# Reading an antibody interface on a bacterial toxin-antitoxin protein

The surface this antibody covers is mostly loops, with acidic and aromatic side chains lying beside a stretch of helix. It belongs to a bacterial protein, the cytotoxic translational repressor of a toxin-antitoxin stability system. All structures and binding effects here are computed, and none has been measured.

The target sequence: MFPPPITVVETATFKNDADSLLGEEERLELITSLARNPEAGKVMPGTGGVRKLRFARAHEGKSGGYRVIYYFYNEDMPLFALMLYPKNAKCSLTQGERNALKQLARELIDSYNPR

The starting antibody variable domains: VH: QVQLVQSGAEVKKPGASVKVSCKASGYTFTSRAIHWVRQAPGQGLEWMGRIRLGSDSTKYAPRLQDRVTMTRDTSTSTVYMELSSLRSEDTAVYYCARSLTDARKGGTTRDYWGQGTTVTVSS VL: DVVMTQSPLSLPVTLGQPASISCKSSQSLSQFVPKNDFNWFQQRPGQSPRRLIYKISNRDSGVPDRFSGSGSGTDFTLKISRVEAEDVGVYYCMQGPVSPYTFGQGTRLEIK

In silico complex, binder last:
């Protein structure tokens, strides 16, 4: 039997991005992928641990992928899905954006209270 | 209650391997990772690595990564740590432990440790 | 690796007097998202370690209120307001934000 997957918590930004960019099946695939392998994304420098993962569209071919920005620390915390954007929309995140992601992740971790 | 029970003491020669077991009870075995920490005689604590029990995902301390292997058997709620190519400096007490940290705001997870397993490496 | 350096390494204390143990990290923990994942452990003679303090200053269940932790960045402190005979043992700090987890060298507390 599979172990219980980790909890994925979506930010409002991520929900809006996913609503714009993904179908229901793609969104389920993405969330399931993150829950099964939370350390798959690479840590972005200057973010204190925020990760970026490549996610390919189910039927778009190789050029239709997305970048998923998320934070995962350890088993004490859910995975926080922070934002999502198409591969071709950004070359890289600015240092200001990286700093903002670090601060957001810190606020989420500091305020998380499991029910 | 939560309990981690380890296998008994071992005496090994240099170059051999040792495999220490840690049987967990009193909680859902796959819900928390198990860490291994060792302590040489008269010395401090050294983190060796951990295994996530649901996914068998492992992370090892870089100093040991070429010699240590952690596995689990979910049917018996048992974790194993195997250390190969033993040297005299591997003589230590080896502990399994659950929940070394608690990052949550409210903090509800205590640490639990096995009783320790003495491994002696002598020629 | 983040190196944790404790001082003093040996701490003889008269019963009823305060004790203080310092732990310094080789990198500031403030550079990481979980900057406060810093822990203190106690190991009594002949026993396995147990955690006393998590998240810098939070006592684990069953830990007496004479134990307190503080600090930030690179500098962390464990204090015992009034040492009792049962407090004899070795105390270790440990940082969590950076793999591998690393412990300080330990501070041996003894009653003189």
């Amino acid at each position: 039997m599979f172990p219980p997957p980790i909890t994925v918590v979506e930010t409002a930004t991520f929900k809006n991005d996913a609503d714009s960019l993904l179908g229901e099946e793609e969104r389920l695939e993405l969330i399931t992928s993150l829950a099964r392998n939370p350390e798959a994304g690479k840590v972005m420098p200057g973010t204190g641990g925020v990760r970026k993962l490549r996610f390919a569209r189910a039927h778009e071919g190789k050029s239709g992928g997305y970048r998923v920005i998320y934070y995962f620390y350890n088993e004490d915390m859910p995975l926080f899905a922070l934002m999502l954007y198409p591969k071709n929309a950004k070359c890289s995140l600015t240092q200001g954006e990286r700093n903002a992601l670090k601060q957001l992740a810190r606020e989420l971790i500091d305020s998380y209270n499991p029910r | 209650q939560v309990q981690l029970v380890q296998s008994g003491a071992e005496v090994k020669k240099p170059g051999a391997s040792v495999k220490v077991s840690c049987k967990a009870s009193g909680y859902t075995f796959t819900s928390r990772a198990i860490h291994w920490v060792r302590q040489a005689p008269g010395q401090g604590l050294e983190w060796m690595g951990r295994i996530r029990l649901g996914s068998d995902s492992t992370k090892y301390a870089p100093r040991l990564q070429d010699r240590v292997t952690m596995t689990r058997d979910t049917s018996t709620s048992t974790v194993y740590m195997e250390l190969s190519s033993l040297r005299s400096e591997d003589t230590a007490v080896y502990y399994c432990a659950r929940s070394l940290t608690d990052a949550r705001k409210g903090g509800t997870t205590r640490d639990y440790w096995g009783q320790g397993t003495t491994v002696t490496v002598s020629s | 690796d983040v190196v944790m350096t404790q001082s003093p390494l040996s701490l003889p204390v008269t019963l009823g007097q305060p004790a203080s143990i310092s732990c310094k990290s080789s990198q500031s923990l403030s550079q990481f998202v979980p900057k406060n994942d810093f822990n203190w452990f106690q190991q009594r003679p002949g026993q396995s370690p147990r955690r006393l303090i998590y998240k810098i200053s939070n006592r684990d269940s069953g830990v007496p209120d004479r134990f307190s932790g503080s600090g930030s960045g690179t500098d962390f402190t464990l204090k015992i307001s009034r040492v009792e005979a049962e407090d004899v043992g070795v105390y270790y700090c440990m940082q969590g934000p950076v793999s591998p987890y690393t412990f300080g060298q330990g501070t041996r507390l003894e009653i003189k």

Numbering runs sequentially along each chain. Antibody residues are marked heavy or light, and all others belong to the target. Each candidate is compared with the reference, the best design so far.

## The heavy chain around Asp76 and Pro3

What happens when heavy arginine 32 to tyrosine is paired with heavy lysine 105 to valine? The arginine forms a salt bridge with Asp76, while the lysine brushes Asp110 through Asn113. The pair is disfavored by the calculation. No reliable binding arrangement emerges, and the effects of the two substitutions cannot be separated.

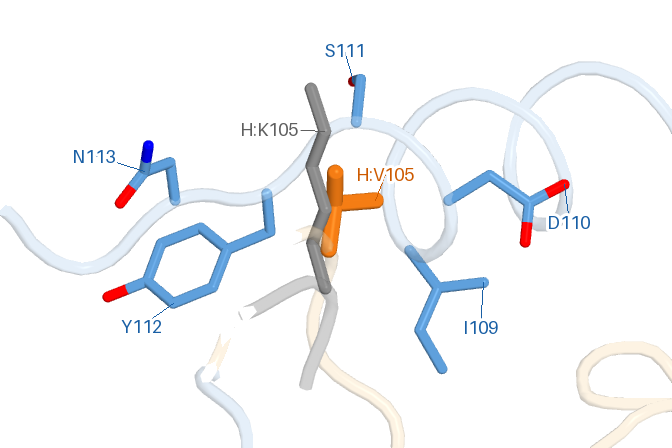
Heavy lysine 105 to valine beside target Ile109 through Asn113, with the old side chain gray, the new one orange and the target blue. Here and below, any dashes link polar atoms that lie close in one sampled model; the description keeps to bonds found in a majority of the models.

How does heavy serine 99 to arginine fare? The serine has no consistent target contact. This is a predicted gain, and the candidate becomes the reference. Heavy Arg99 forms a salt bridge with Asp76, while heavy Arg32 trades that partner for hydrogen bonds to the Pro4 and Pro5 backbone. Heavy Phe29 also meets Phe2. The benefit may come from pairing the acid while freeing another arginine to reach elsewhere.

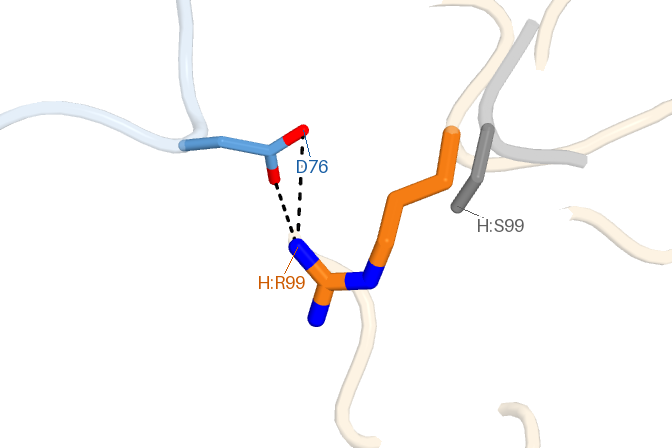
Heavy serine 99 to arginine, with target Asp76.

What about heavy glycine 54 to serine, where the glycine only grazes Pro3? The substitution is predicted to be neutral, so the reference stays. Serine makes the same faint contact. Elsewhere, heavy Arg52 gains packing against Glu75, while heavy Phe29 leaves Phe2 and light Val33 leaves Lys102.

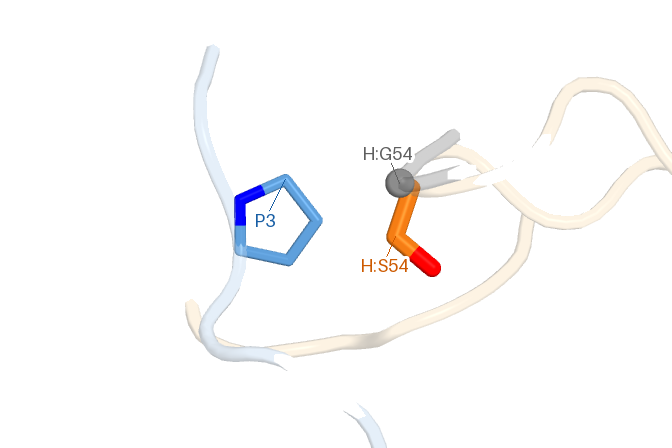
Heavy glycine 54 to serine, with target Pro3.

## Both chains along Tyr73, Asn74 and Glu75

Light Gly96 hydrogen-bonds to Tyr73 through its backbone, so what follows from light glycine 96 to leucine? The result is a predicted loss. The hydrogen bond disappears, and several heavy-chain contacts with the target's N-terminus go too. A bulky side chain probably keeps this backbone from approaching the tyrosine.

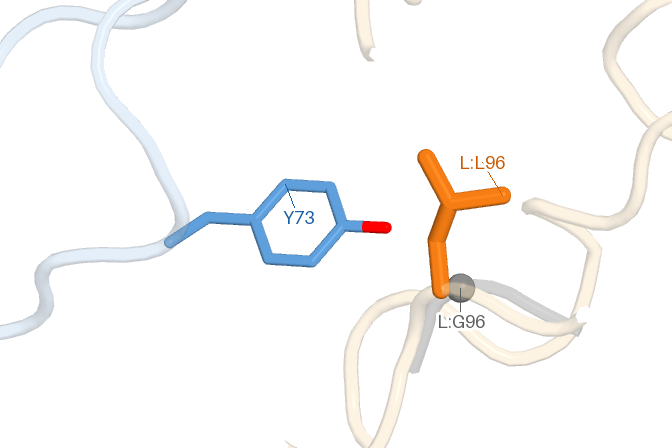
Light glycine 96 to leucine, with target Tyr73.

What does heavy histidine 35 to tyrosine do to a position that hydrogen-bonds to Glu75? It is predicted to be strongly deleterious. The model finds no dependable placement for the antibody. Tyrosine can also donate a hydrogen bond, but its longer reach may not fit here.

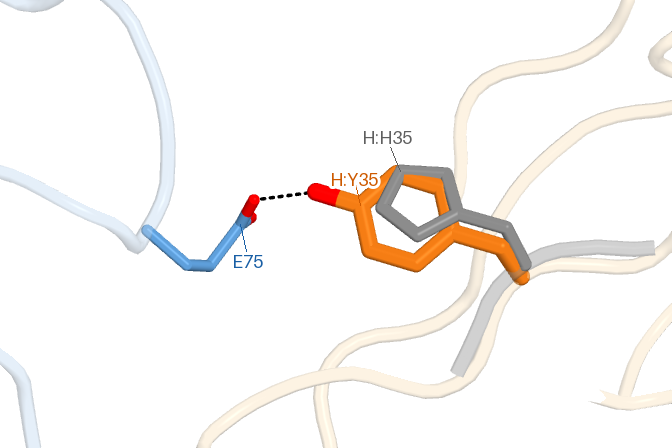
Heavy histidine 35 to tyrosine, with target Glu75.

How do heavy alanine 33 to asparagine and light glutamine 31 to tyrosine perform together? The alanine rests against Glu75, and the glutamine's backbone hydrogen-bonds to Lys102. The calculation disfavors this candidate. Its modeled complex is too uncertain to interpret, and either substitution or both could be responsible.

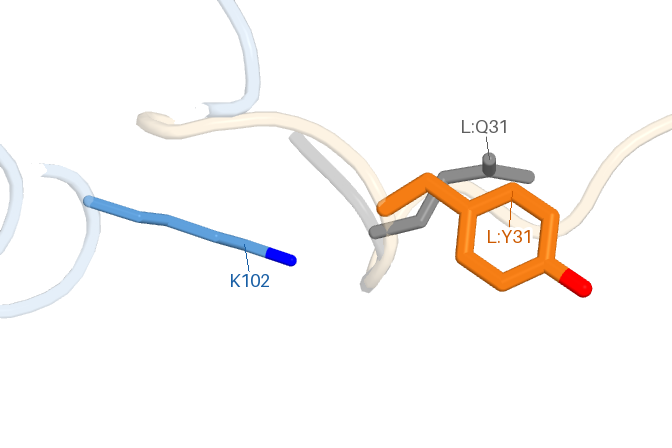
Light glutamine 31 to tyrosine, with target Lys102.

And heavy alanine 33 to histidine alone, at that same contact with Glu75? This brings a predicted loss. The histidine keeps the packing and makes a backbone hydrogen bond to Glu75, but heavy His35 loses its own bond to that acid. Heavy-chain contacts with Phe2 and Pro5 also vanish, suggesting that the ring displaces its neighbors.

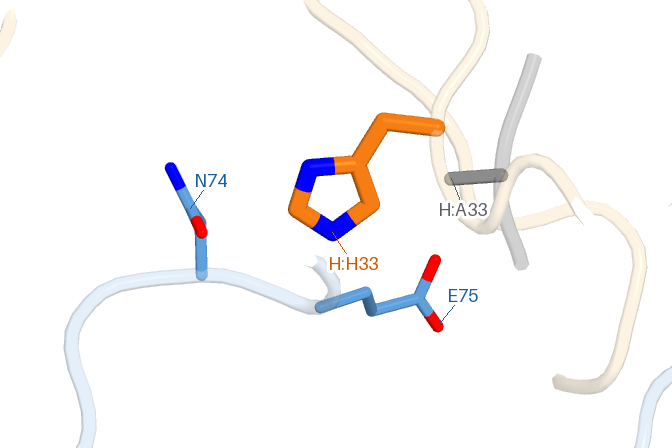
Heavy alanine 33 to histidine, with target Asn74 and Glu75.

What is the effect of heavy threonine 101 to isoleucine, given the threonine's hydrogen bond to Asn74? The predicted loss is large, with no trustworthy complex to inspect. Isoleucine is branched like threonine but is bigger and has no hydroxyl, so a missing polar partner or crowding could be the cause.

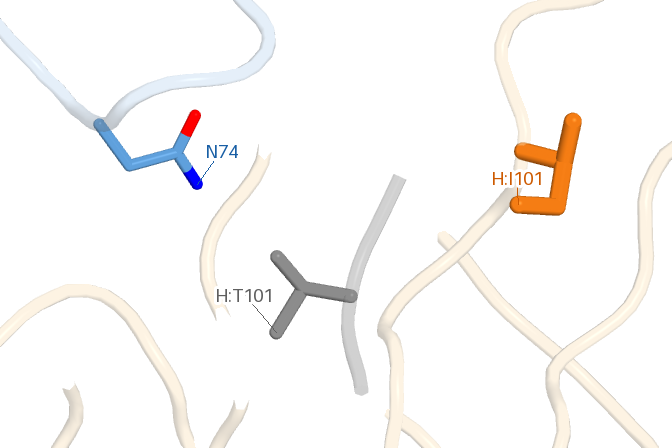
Heavy threonine 101 to isoleucine, overlaid on the reference pose beside target Asn74.

## The N-terminal prolines and the patch around Tyr73

Does heavy glycine 54 to threonine matter at the glancing contact with Pro3? The calculation sees essentially no change, and glycine is retained. Threonine does pack against the proline, but as with serine, a small polar side chain seems to offer little here.

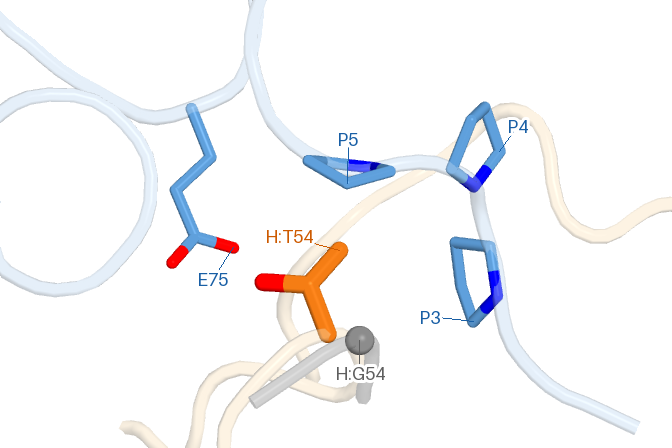
Heavy glycine 54 to threonine, with target Pro3, Pro4, Pro5 and Glu75.

Light Pro34 lies against Tyr73, so how does light proline 34 to alanine compare? It is favored by the calculation and joins heavy Arg99 in the reference. Alanine keeps the Tyr73 contact, while heavy Arg32 loses its bonds to Pro4 and Pro5 and heavy Leu53 leaves Pro3. These contacts do not explain the gain, though removing proline's constraint may let the loop relax.

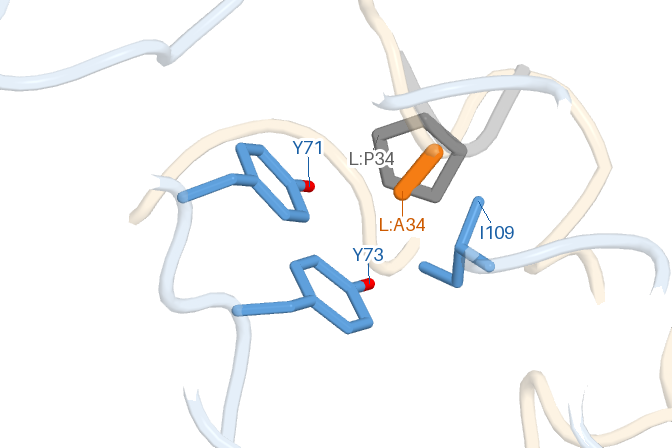
Light proline 34 to alanine, with target Tyr71, Tyr73 and Ile109.

What comes of combining heavy aspartate 56 to glycine with heavy alanine 103 to leucine? The aspartate has no lasting target contact, and the alanine touches Tyr73 and Ile109. The combination is predicted to be beneficial, and both substitutions enter the reference. Leucine reaches Met77 as well, and heavy Arg32 regains its bonds to Pro4 and Pro5, although heavy Lys105 loses contact with Ser111. Fuller hydrophobic packing is a plausible reason, but removing a negative charge near an acidic surface could also help, and neither substitution is tested alone.

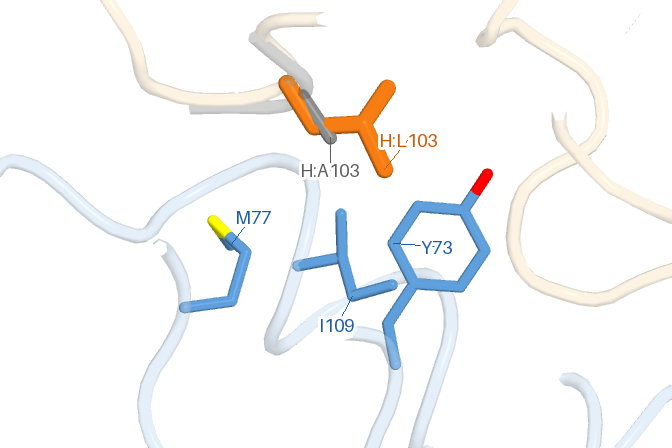
Heavy alanine 103 to leucine, with target Tyr73, Met77 and Ile109.

Where does light aspartate 37 to valine lead? The aspartate both packs against Tyr73 and hydrogen-bonds to it. This candidate is strongly disfavored by the calculation and yields no convincing binding geometry. Valine's side chain cannot accept a hydrogen bond, which may leave the tyrosine without an important partner.

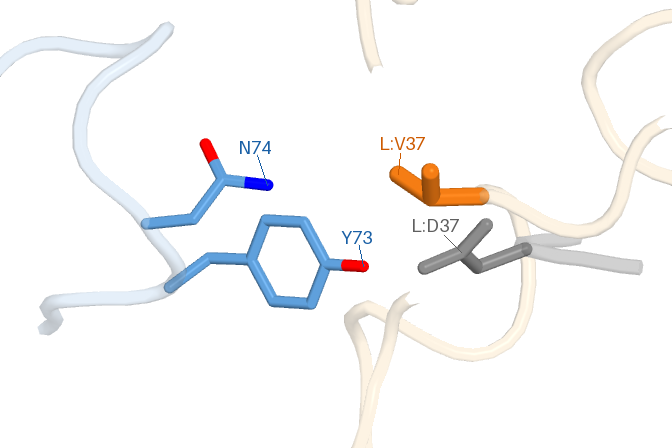
Light aspartate 37 to valine, with target Tyr73 and Asn74.

## Heavy-chain arginines at the target's two ends

How does the interface respond to heavy arginine 32 to glutamine? The arginine now lies along Pro3 through Ile6 and Glu75, hydrogen-bonding to the backbones of Pro4, Pro5 and Glu75. The predicted effect is neutral, and the reference keeps arginine. Glutamine merely skims Glu75 and Asp76, and heavy Arg50, Arg52 and Leu53 each lose a contact. These losses do not account for the outcome, a reminder that a well-connected residue can be replaceable.

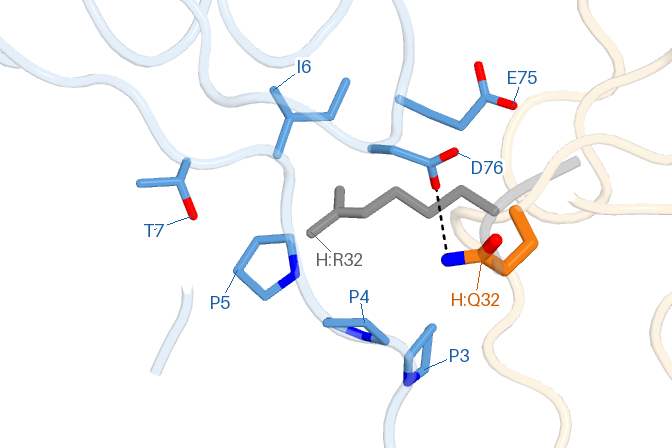
Heavy arginine 32 to glutamine, with target Pro3 through Thr7, Glu75 and Asp76.

What of heavy arginine 104 to lysine, where the arginine leans on Pro114? Predicted binding is about the same, so the substitution is not carried forward. Lysine touches both Tyr112 and Pro114, and either long, positively charged side chain appears to serve.

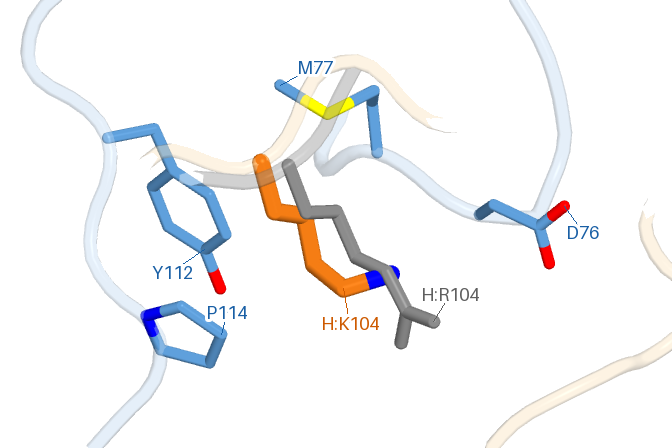
Heavy arginine 104 to lysine, with target Asp76, Met77, Tyr112 and Pro114.

## The whole interface

The best design combines heavy serine 99 to arginine, heavy aspartate 56 to glycine, heavy alanine 103 to leucine and light proline 34 to alanine. It shows a large predicted gain over the start, with a confidently modeled interface.

Its sequence: VH: QVQLVQSGAEVKKPGASVKVSCKASGYTFTSRAIHWVRQAPGQGLEWMGRIRLGSGSTKYAPRLQDRVTMTRDTSTSTVYMELSSLRSEDTAVYYCARRLTDLRKGGTTRDYWGQGTTVTVSS VL: DVVMTQSPLSLPVTLGQPASISCKSSQSLSQFVAKNDFNWFQQRPGQSPRRLIYKISNRDSGVPDRFSGSGSGTDFTLKISRVEAEDVGVYYCMQGPVSPYTFGQGTRLEIK

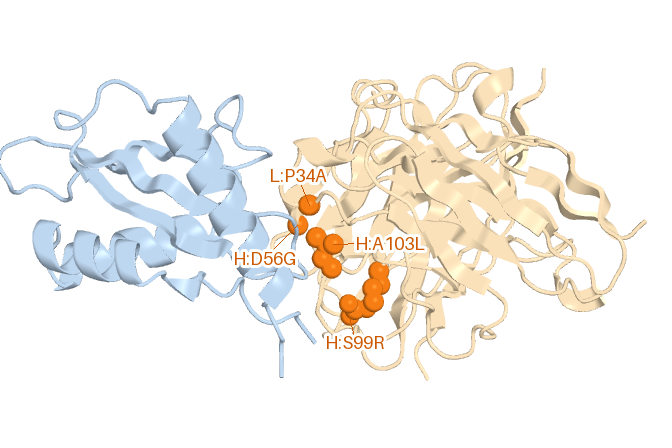
The final complex, with the target pale blue, the antibody pale orange and the side chains that differ from the start as orange spheres.

The predictions favor closely fitted polar partners along the target's Tyr73 to Asp76 stretch: light Asp37 and the light Gly96 backbone for Tyr73, heavy Thr101 for Asn74, and heavy His35 for Glu75. Positive charge suits the acids, with heavy Arg99 pairing with Asp76 when introduced and heavy Arg50, Arg52 and Lys59 meeting Glu39.

Beside this polar core, the favored design sets heavy Leu103 against Tyr73, Met77 and Ile109. Light Val33 rests on the helix, the neighboring light-chain backbone hydrogen-bonds to Lys102 and Arg106, and alanine is preferred to proline at light position 34.

Heavy positions 32, 54 and 104 tolerate the single substitutions tried. What the predictions argue against is extra bulk at heavy positions 33 and 35 or light position 96, and hydrophobic replacements for the hydrogen-bonding side chains of heavy Thr101 and light Asp37.